# Designing a nanobody against a YbjN domain-containing protein

The target is a YbjN domain-containing protein from Acidithiobacillus ferrivorans.

Target sequence: MRLLSEEEITLDVIRDVLKNVCHQVVEEDGSLWVSDESVSVGKKDGDSIVTFSFFIALPEHVDESTVRNVTLHCNDRYMFCKTIARDGYLEMYYQLDVAGGIFAHNIIHSIRRTSKIATGIVERLDALDLLNSGES

Starting nanobody, numbered sequentially along the chain: EVKLVESGGGLVQPGGSLRLSCAASGSISNFPFMGWYRQTPGKQRDLVADIYANGLTRYGDSVKGRFTISRDNTKNTVYLQMNSLKPEDTAVYYCYGLSPSPTDYWGQGTQVTVSS

Predicted complex (target, then binder):
């Protein structure tokens, strides 16, 4: 178990931590893509916030009011993250403050938690779609 | 920039099978999700199936148990195996993907016709 100082917590170090536990990681325009978890990891230099994002497909025909109701429901049901509507998809993100340092395992767990919550949202969206067709 | 090209469509008898392929001109390993939509004339595009980078899949109700989506990142290709085809599956099938930048990509479509 490795404690990382705040200054050590860069995308390069995060990439190395993730590779050490055999995650598939690709660098993408100032972020890391953890492909086996479907999670994007962002951190700006000089910032103590690490952001973990999962992108969720929206059906093309879903109207704006349904999207608003779905996002409200997701934010009420799932803690520790924020779900927001973007143009054609939902973004679910989780932010970790690493001021003062953090254990490397907390970064690994944050990625896995983000993926798990987002999976639950995708499954819940299917259930909501079924409820809307018969009862909502 | 990524270009998506569908193949494998055609005419098939009811009960038959087809396998659609969506070949990408670049890497899809960082696409959060990819999938298939279908459209019949005069109707909206319907979700057939999608697949996430982490392997999560989603299927439209009318195709569950008959269709299987899969993803091969080493070949930059997404597949749709369609079994037990019915006349109602007749449509133009479109490949779709979101890049992490994010940018929507759509293929031009491939015709599937299920008729005796």
């Amino acid at each position: 178990m490795r404690l990382l100082s705040e200054e050590e917590i860069t995308l390069d170090v995060i990439r190395d931590v993730l590779k050490n536990v055999c995650h598939q990681v690709v660098e993408e325009d100032g972020s890391l893509w953890v492909s086996d978890e479907s999670v994007s990891v962002g951190k700006k230099d000089g910032d103590s916030i690490v952001t973990f994002s999962f992108f969720i497909a929206l059906p093309e025909h879903v109207d704006e009011s349904t999207v608003r109701n779905v996002t409200l429901h997701c934010n009420d049901r799932y803690m520790f993250c924020k779900t927001i509507a973007r143009d054609g998809y939902l973004e679910m993100y989780y932010q970790l403050d690493v001021a003062g340092g953090i254990f490397a395992h907390n970064i690994i767990h944050s990625i896995r938690r983000t993926s798990k919550i987002a999976t639950g949202i995708v499954e819940r969206l299917d259930a909501l779609d079924l409820l809307n067709s018969g009862e909502s | 920039e990524v270009k998506l090209v569908e193949s494998g469509g055609g005419l098939v008898q009811p009960g038959g099978s087809l396998r659609l392929s969506c070949a990408a001109s670049g890497s899809i390993s960082n696409f959060p999700f990819m999938g298939w939509y279908r459209q019949t004339p005069g109707k909206q595009r319907d979700l057939v199936a999608d697949i996430y980078a982490n392997g999560l899949t989603r299927y439209g109700d009318s195709v569950k148990g008959r269709f299987t989506i899969s993803r091969d990142n080493t070949k930059n290709t997404v597949y749709l195996q369609m079994n037990s085809l019915k006349p109602e599956d007749t449509a133009v099938y479109y490949c779709y993907g979101l890049s992490p930048s994010p940018t929507d990509y759509w293929g031009q479509g491939t015709q599937v016709t299920v008729s005796s």

All structures and changes in binding described here are computed predictions, not measurements.

## Trial 1: L56I

What happens when the binder's CDR2 residue Leu56 becomes its isomer, isoleucine?

Prediction: The modelled interface deteriorates. Leucine rests against the target's helical Thr119 and Val122, while isoleucine touches only Thr119. Branching closer to the backbone probably costs it reach.

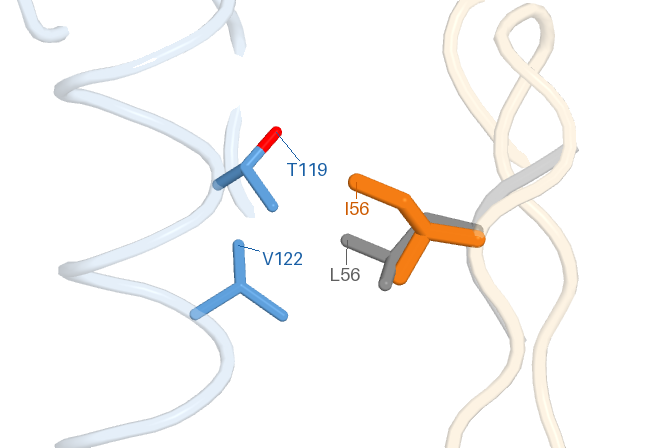
L56I beside target Thr119 and Val122, with the old side chain gray, the new one orange and target residues blue. Each close-up shows one of several predicted models, with close polar atoms joined by dashes; the description keeps to bonds found in a majority of the models.

## Trial 2: Y52A

Can alanine stand in for the binder's Tyr52 in CDR2?

Prediction: The variant comes out far behind, with no reliable pose. Tyrosine lies against target Phe54, Ile56 and Val122 and hydrogen-bonds to the Ala57 backbone. A methyl group presumably leaves that space empty.

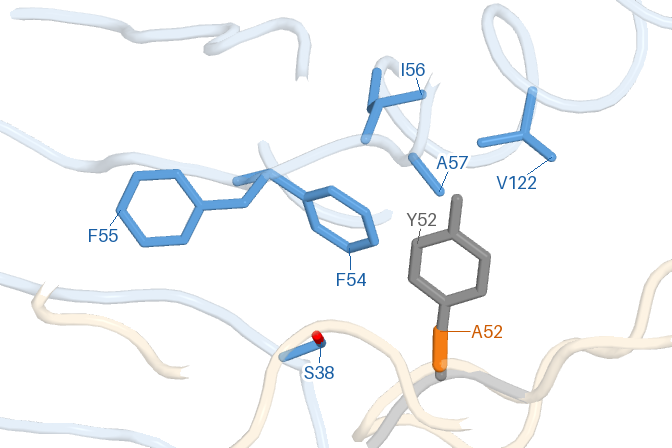
Y52A overlaid on the parent pose, near target Phe54, Ile56, Ala57 and Val122.

## Trial 3: Y52I

What about isoleucine at the same position?

Prediction: The modelled interface deteriorates sharply, and the binder's placement is uncertain. Isoleucine is hydrophobic like the target's Phe54, Ile56 and Val122, but it lacks tyrosine's flat ring and hydroxyl.

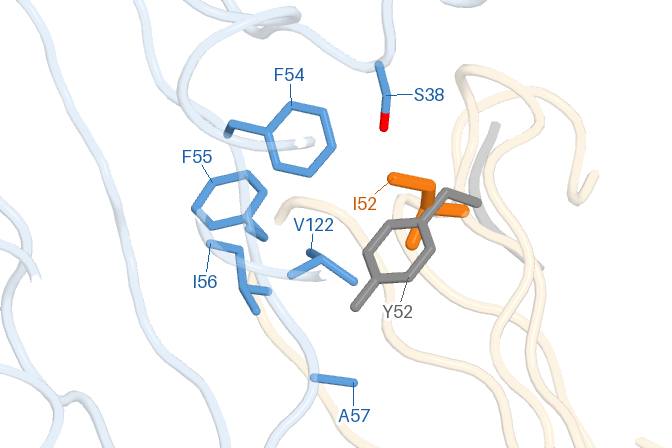
Y52I overlaid on the parent pose, near target Phe54, Ile56, Ala57 and Val122.

## Trial 4: N54H

How does histidine compare with the binder's Asn54 in CDR2?

Prediction: Histidine comes out ahead, and N54H joins the parent sequence. Asparagine touches target Glu37 and Ser38. Histidine keeps both, adds Asp36 and Phe54, and hydrogen-bonds to Thr119. Its polar ring seems suited to a site that mixes acidic and aromatic neighbours.

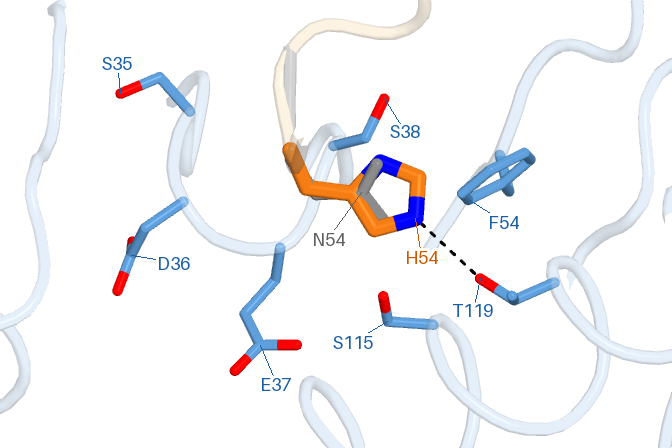
N54H among target Asp36, Glu37, Ser38, Phe54 and Thr119.

## Trial 5: A53G

What follows if the binder's neighbouring Ala53 loses its methyl group?

Prediction: Glycine falls far behind and yields no dependable pose. Alanine sits against target Trp33 and Ser38. Removing its methyl may both leave a gap and loosen CDR2.

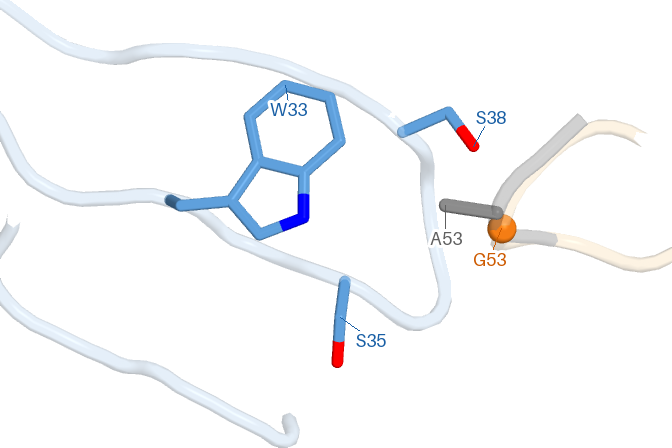
A53G near target Trp33, Ser35 and Ser38.

## Trial 6: F33M

Can methionine take over from the binder's Phe33 in CDR1?

Prediction: The modelled interface deteriorates greatly, leaving the pose unsettled. Phenylalanine covers the target's strand residues Phe55, Ile56 and Ala57. A flexible chain probably cannot match a broad, rigid ring there.

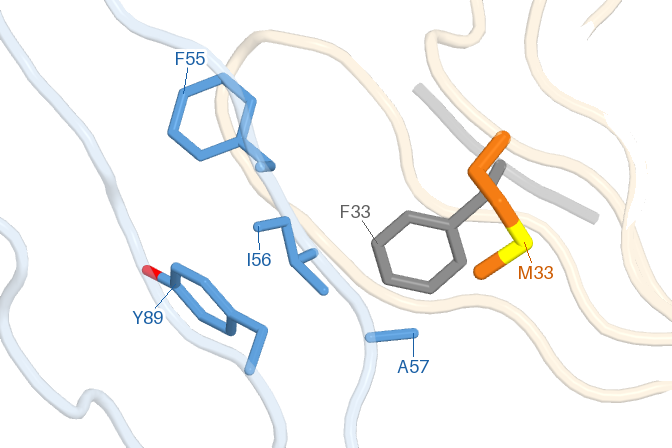
F33M near target Phe55, Ile56, Ala57 and Tyr89.

## Trial 7: Y52W

How does tryptophan fare in place of the binder's Tyr52?

Prediction: It lands far behind, without a trustworthy pose. The larger ring may not fit among target Phe54, Ile56 and Val122, and it has no hydroxyl to offer the Ala57 backbone.

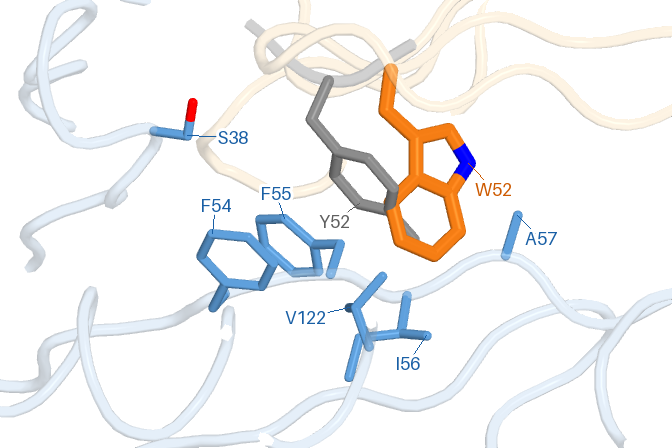
Y52W overlaid on the parent pose, near target Phe54, Ile56, Ala57 and Val122.

## Trial 8: D104Y

What does tyrosine do in place of the binder's Asp104 in CDR3?

Prediction: The modelled interface improves greatly, and D104Y is carried forward. Aspartate makes no lasting contact, whereas tyrosine lies against target Gly88 and hydrogen-bonds to its backbone. Glycine leaves room for a ring to approach, and removing a negative charge near target Asp87 may also help.

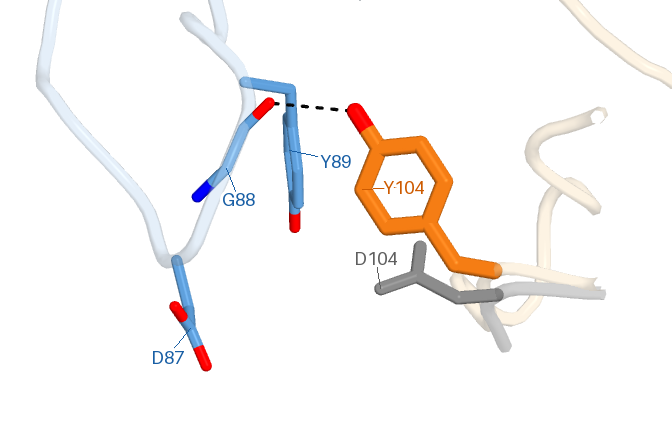
D104Y near target Asp87, Gly88 and Tyr89.

## Trial 9: F33W

What if the binder's Phe33 becomes tryptophan?

Prediction: The two come out about level, so the parent sequence keeps phenylalanine. Tryptophan still touches target Ile56 and Ala57, reaches Val122, and trades packing against Phe55 for a hydrogen bond to its backbone. CDR2 gains hydrogen bonds, but the binder's Ser29 and Asn30 lose theirs to target Trp33 and Glu28. The gains and losses appear to cancel.

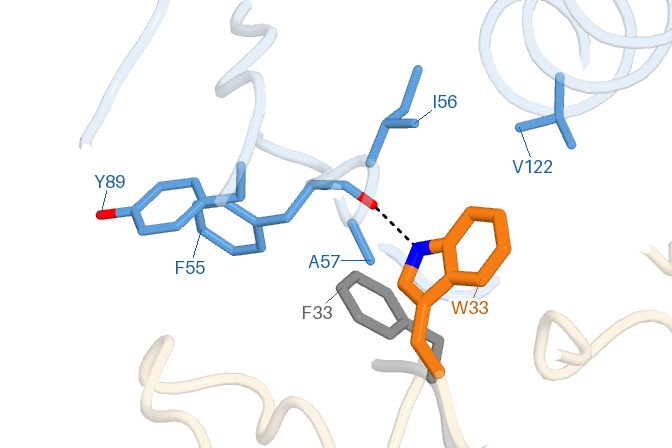
F33W near target Phe55, Ile56, Ala57 and Val122.

## Trial 10: Y52F

What happens when the binder's Tyr52 loses only its hydroxyl?

Prediction: The modelled interface deteriorates severely. The ring still meets target Phe54 and Val122, but the Ala57 hydrogen bond and Ile56 contact disappear. The binder's framework residues Tyr37 and Trp106 also release target Glu60, despite new CDR2 hydrogen bonds to Ser38. The hydroxyl seems to help position the whole binder.

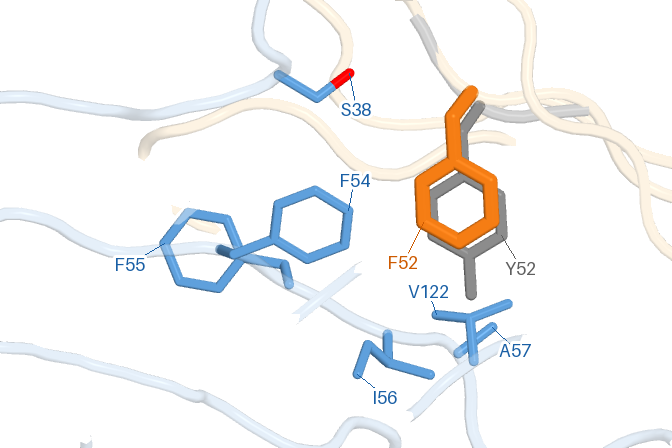
Y52F near target Phe54, Ile56, Ala57 and Val122.

## Trial 11: Y52N

Can asparagine fill the role of the binder's Tyr52?

Prediction: It trails far behind, with no convincing pose. Its amide can hydrogen-bond, but it is probably too short to reach target Ala57 and too polar for the surface around Ile56 and Val122.

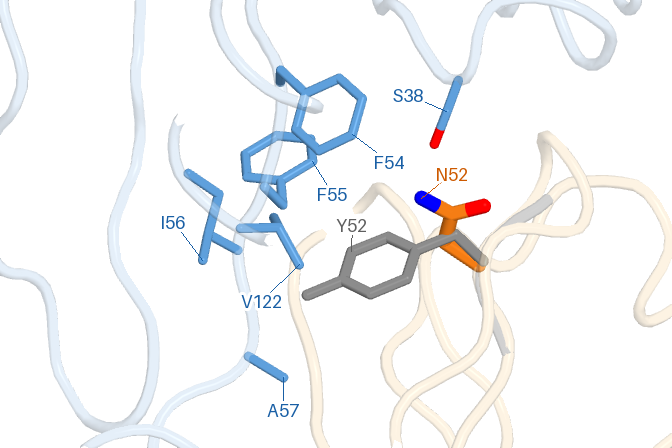
Y52N overlaid on the parent pose, near target Phe54, Ile56, Ala57 and Val122.

## Trial 12: P32N

How does asparagine compare with the binder's Pro32 in CDR1?

Prediction: The modelled interface is essentially unchanged, and proline stays. Both residues touch target Trp33 and Phe55. The binder's Ser29 loses its backbone hydrogen bond to Trp33, while CDR2 gains bonds to target Ser38, perhaps an even exchange.

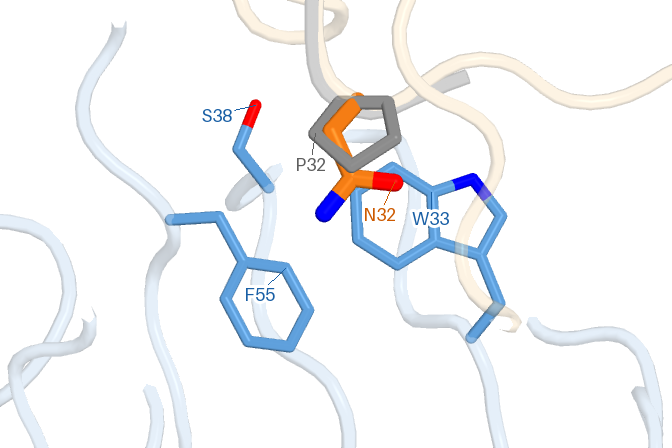
P32N near target Trp33, Ser38 and Phe55.

## Trial 13: P32L

And what if the binder's Pro32 becomes leucine?

Prediction: Leucine comes out far behind. It also touches target Trp33 and Phe55 and shifts the hydrogen bonds as asparagine does, but the binder's Phe33 additionally loses target Ile56. Leucine's bulk may displace that neighbour, though the contacts only partly explain so large a drop.

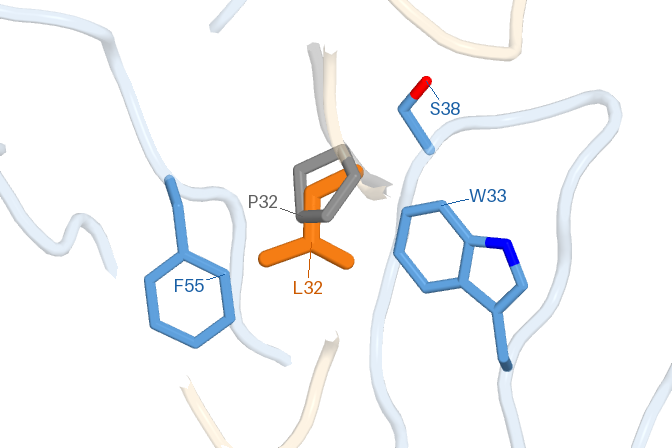
P32L near target Trp33, Ser38 and Phe55.

## Trial 14: P100I

What changes when isoleucine replaces the binder's Pro100 in CDR3?

Prediction: The modelled interface improves, and P100I enters the parent sequence. Proline only grazes target Glu28, while isoleucine packs against Glu28, Trp33 and Phe55, plausibly covering exposed aromatic surface. The binder's Ser29 switches its hydrogen bonding from Trp33 to Glu28, and the backbone of its Asn30 bonds there too.

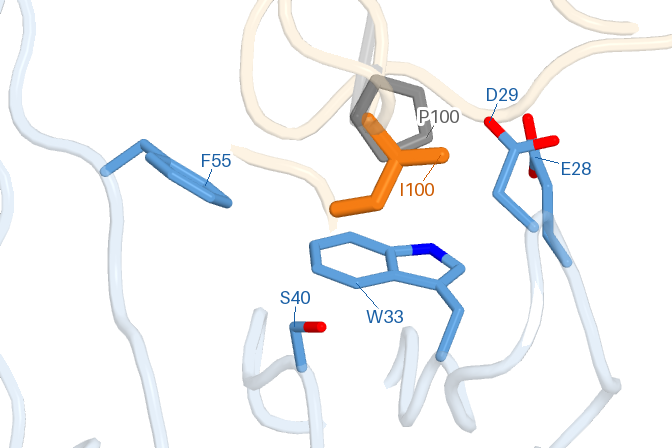
P100I near target Glu28, Trp33 and Phe55.

## Trial 15: Y59I

What is the effect of isoleucine in place of the binder's Tyr59 in CDR2?

Prediction: The variant finishes roughly even, and tyrosine remains. Tyrosine has no persistent target contact and isoleucine merely brushes target Asn132, so this position appears peripheral.

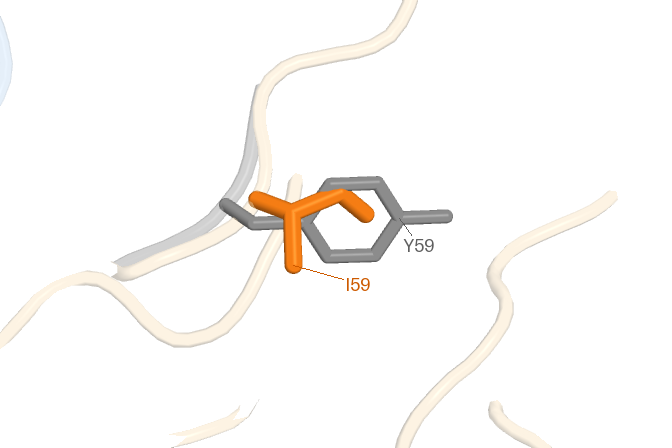
Y59I, with no target residue close enough to be drawn.

## Trial 16: H54F

How does phenylalanine compare with the binder's His54?

Prediction: It comes out behind, so histidine stays. The new ring packs against target Phe54, Thr119 and Val122, but gives up the Asp36–Ser38 contacts, the Thr119 hydrogen bond and a backbone bond with Ser35. The binder's Tyr52 and Leu56 also lose some packing. Although CDR1 gains contact with target Glu28, a nonpolar ring seems a poorer match here.

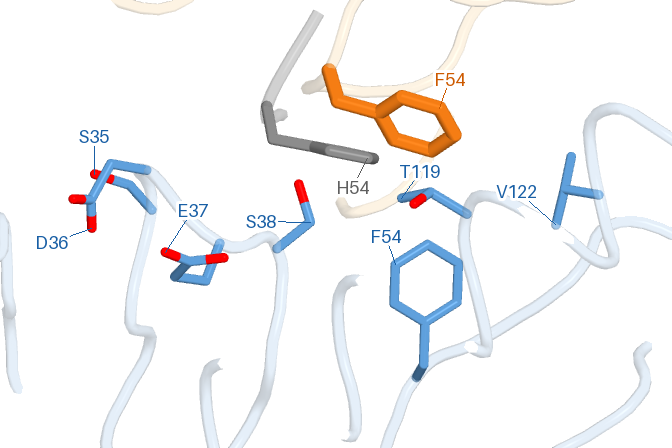
H54F among target Ser35, Asp36, Glu37, Ser38, Phe54, Thr119 and Val122.

## The resulting design

The best design combines N54H, D104Y and P100I. It comes out far ahead of the starting nanobody in the prediction, with a confidently modelled interface.

Final sequence: EVKLVESGGGLVQPGGSLRLSCAASGSISNFPFMGWYRQTPGKQRDLVADIYAHGLTRYGDSVKGRFTISRDNTKNTVYLQMNSLKPEDTAVYYCYGLSISPTYYWGQGTQVTVSS

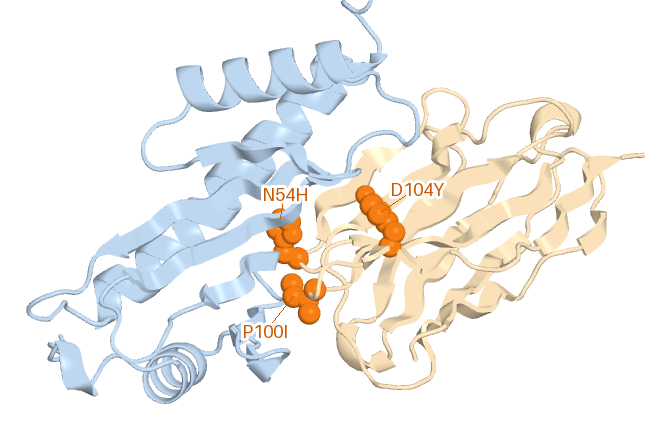
The final complex, with the target pale blue, the binder pale orange and side chains that differ from the start as orange spheres.

## What this target wants

The predictions favor aromatic rings against the target's Phe54–Ala57 strand. Binder position 52 needs tyrosine, apparently for both ring and hydroxyl, and position 33 accepts phenylalanine or tryptophan. Nearby, they favor alanine at 53, histidine at 54 to link the target's acidic loop with Thr119, and leucine at 56 to reach Val122.

In CDR3, they favor isoleucine at 100 against target Trp33 and Phe55, and tyrosine at 104 against Gly88. The final model also has the binder's Ser29 and Asn30 bonding to target Glu28, and its framework Tyr37, Arg45 and Trp106 meeting Glu60, though no trial mutates these residues.

Binder position 59 tolerates isoleucine and position 32 tolerates asparagine. The predictions argue against every replacement tried for Tyr52, and against leucine at 32, methionine at 33, glycine at 53, phenylalanine at 54 and isoleucine at 56.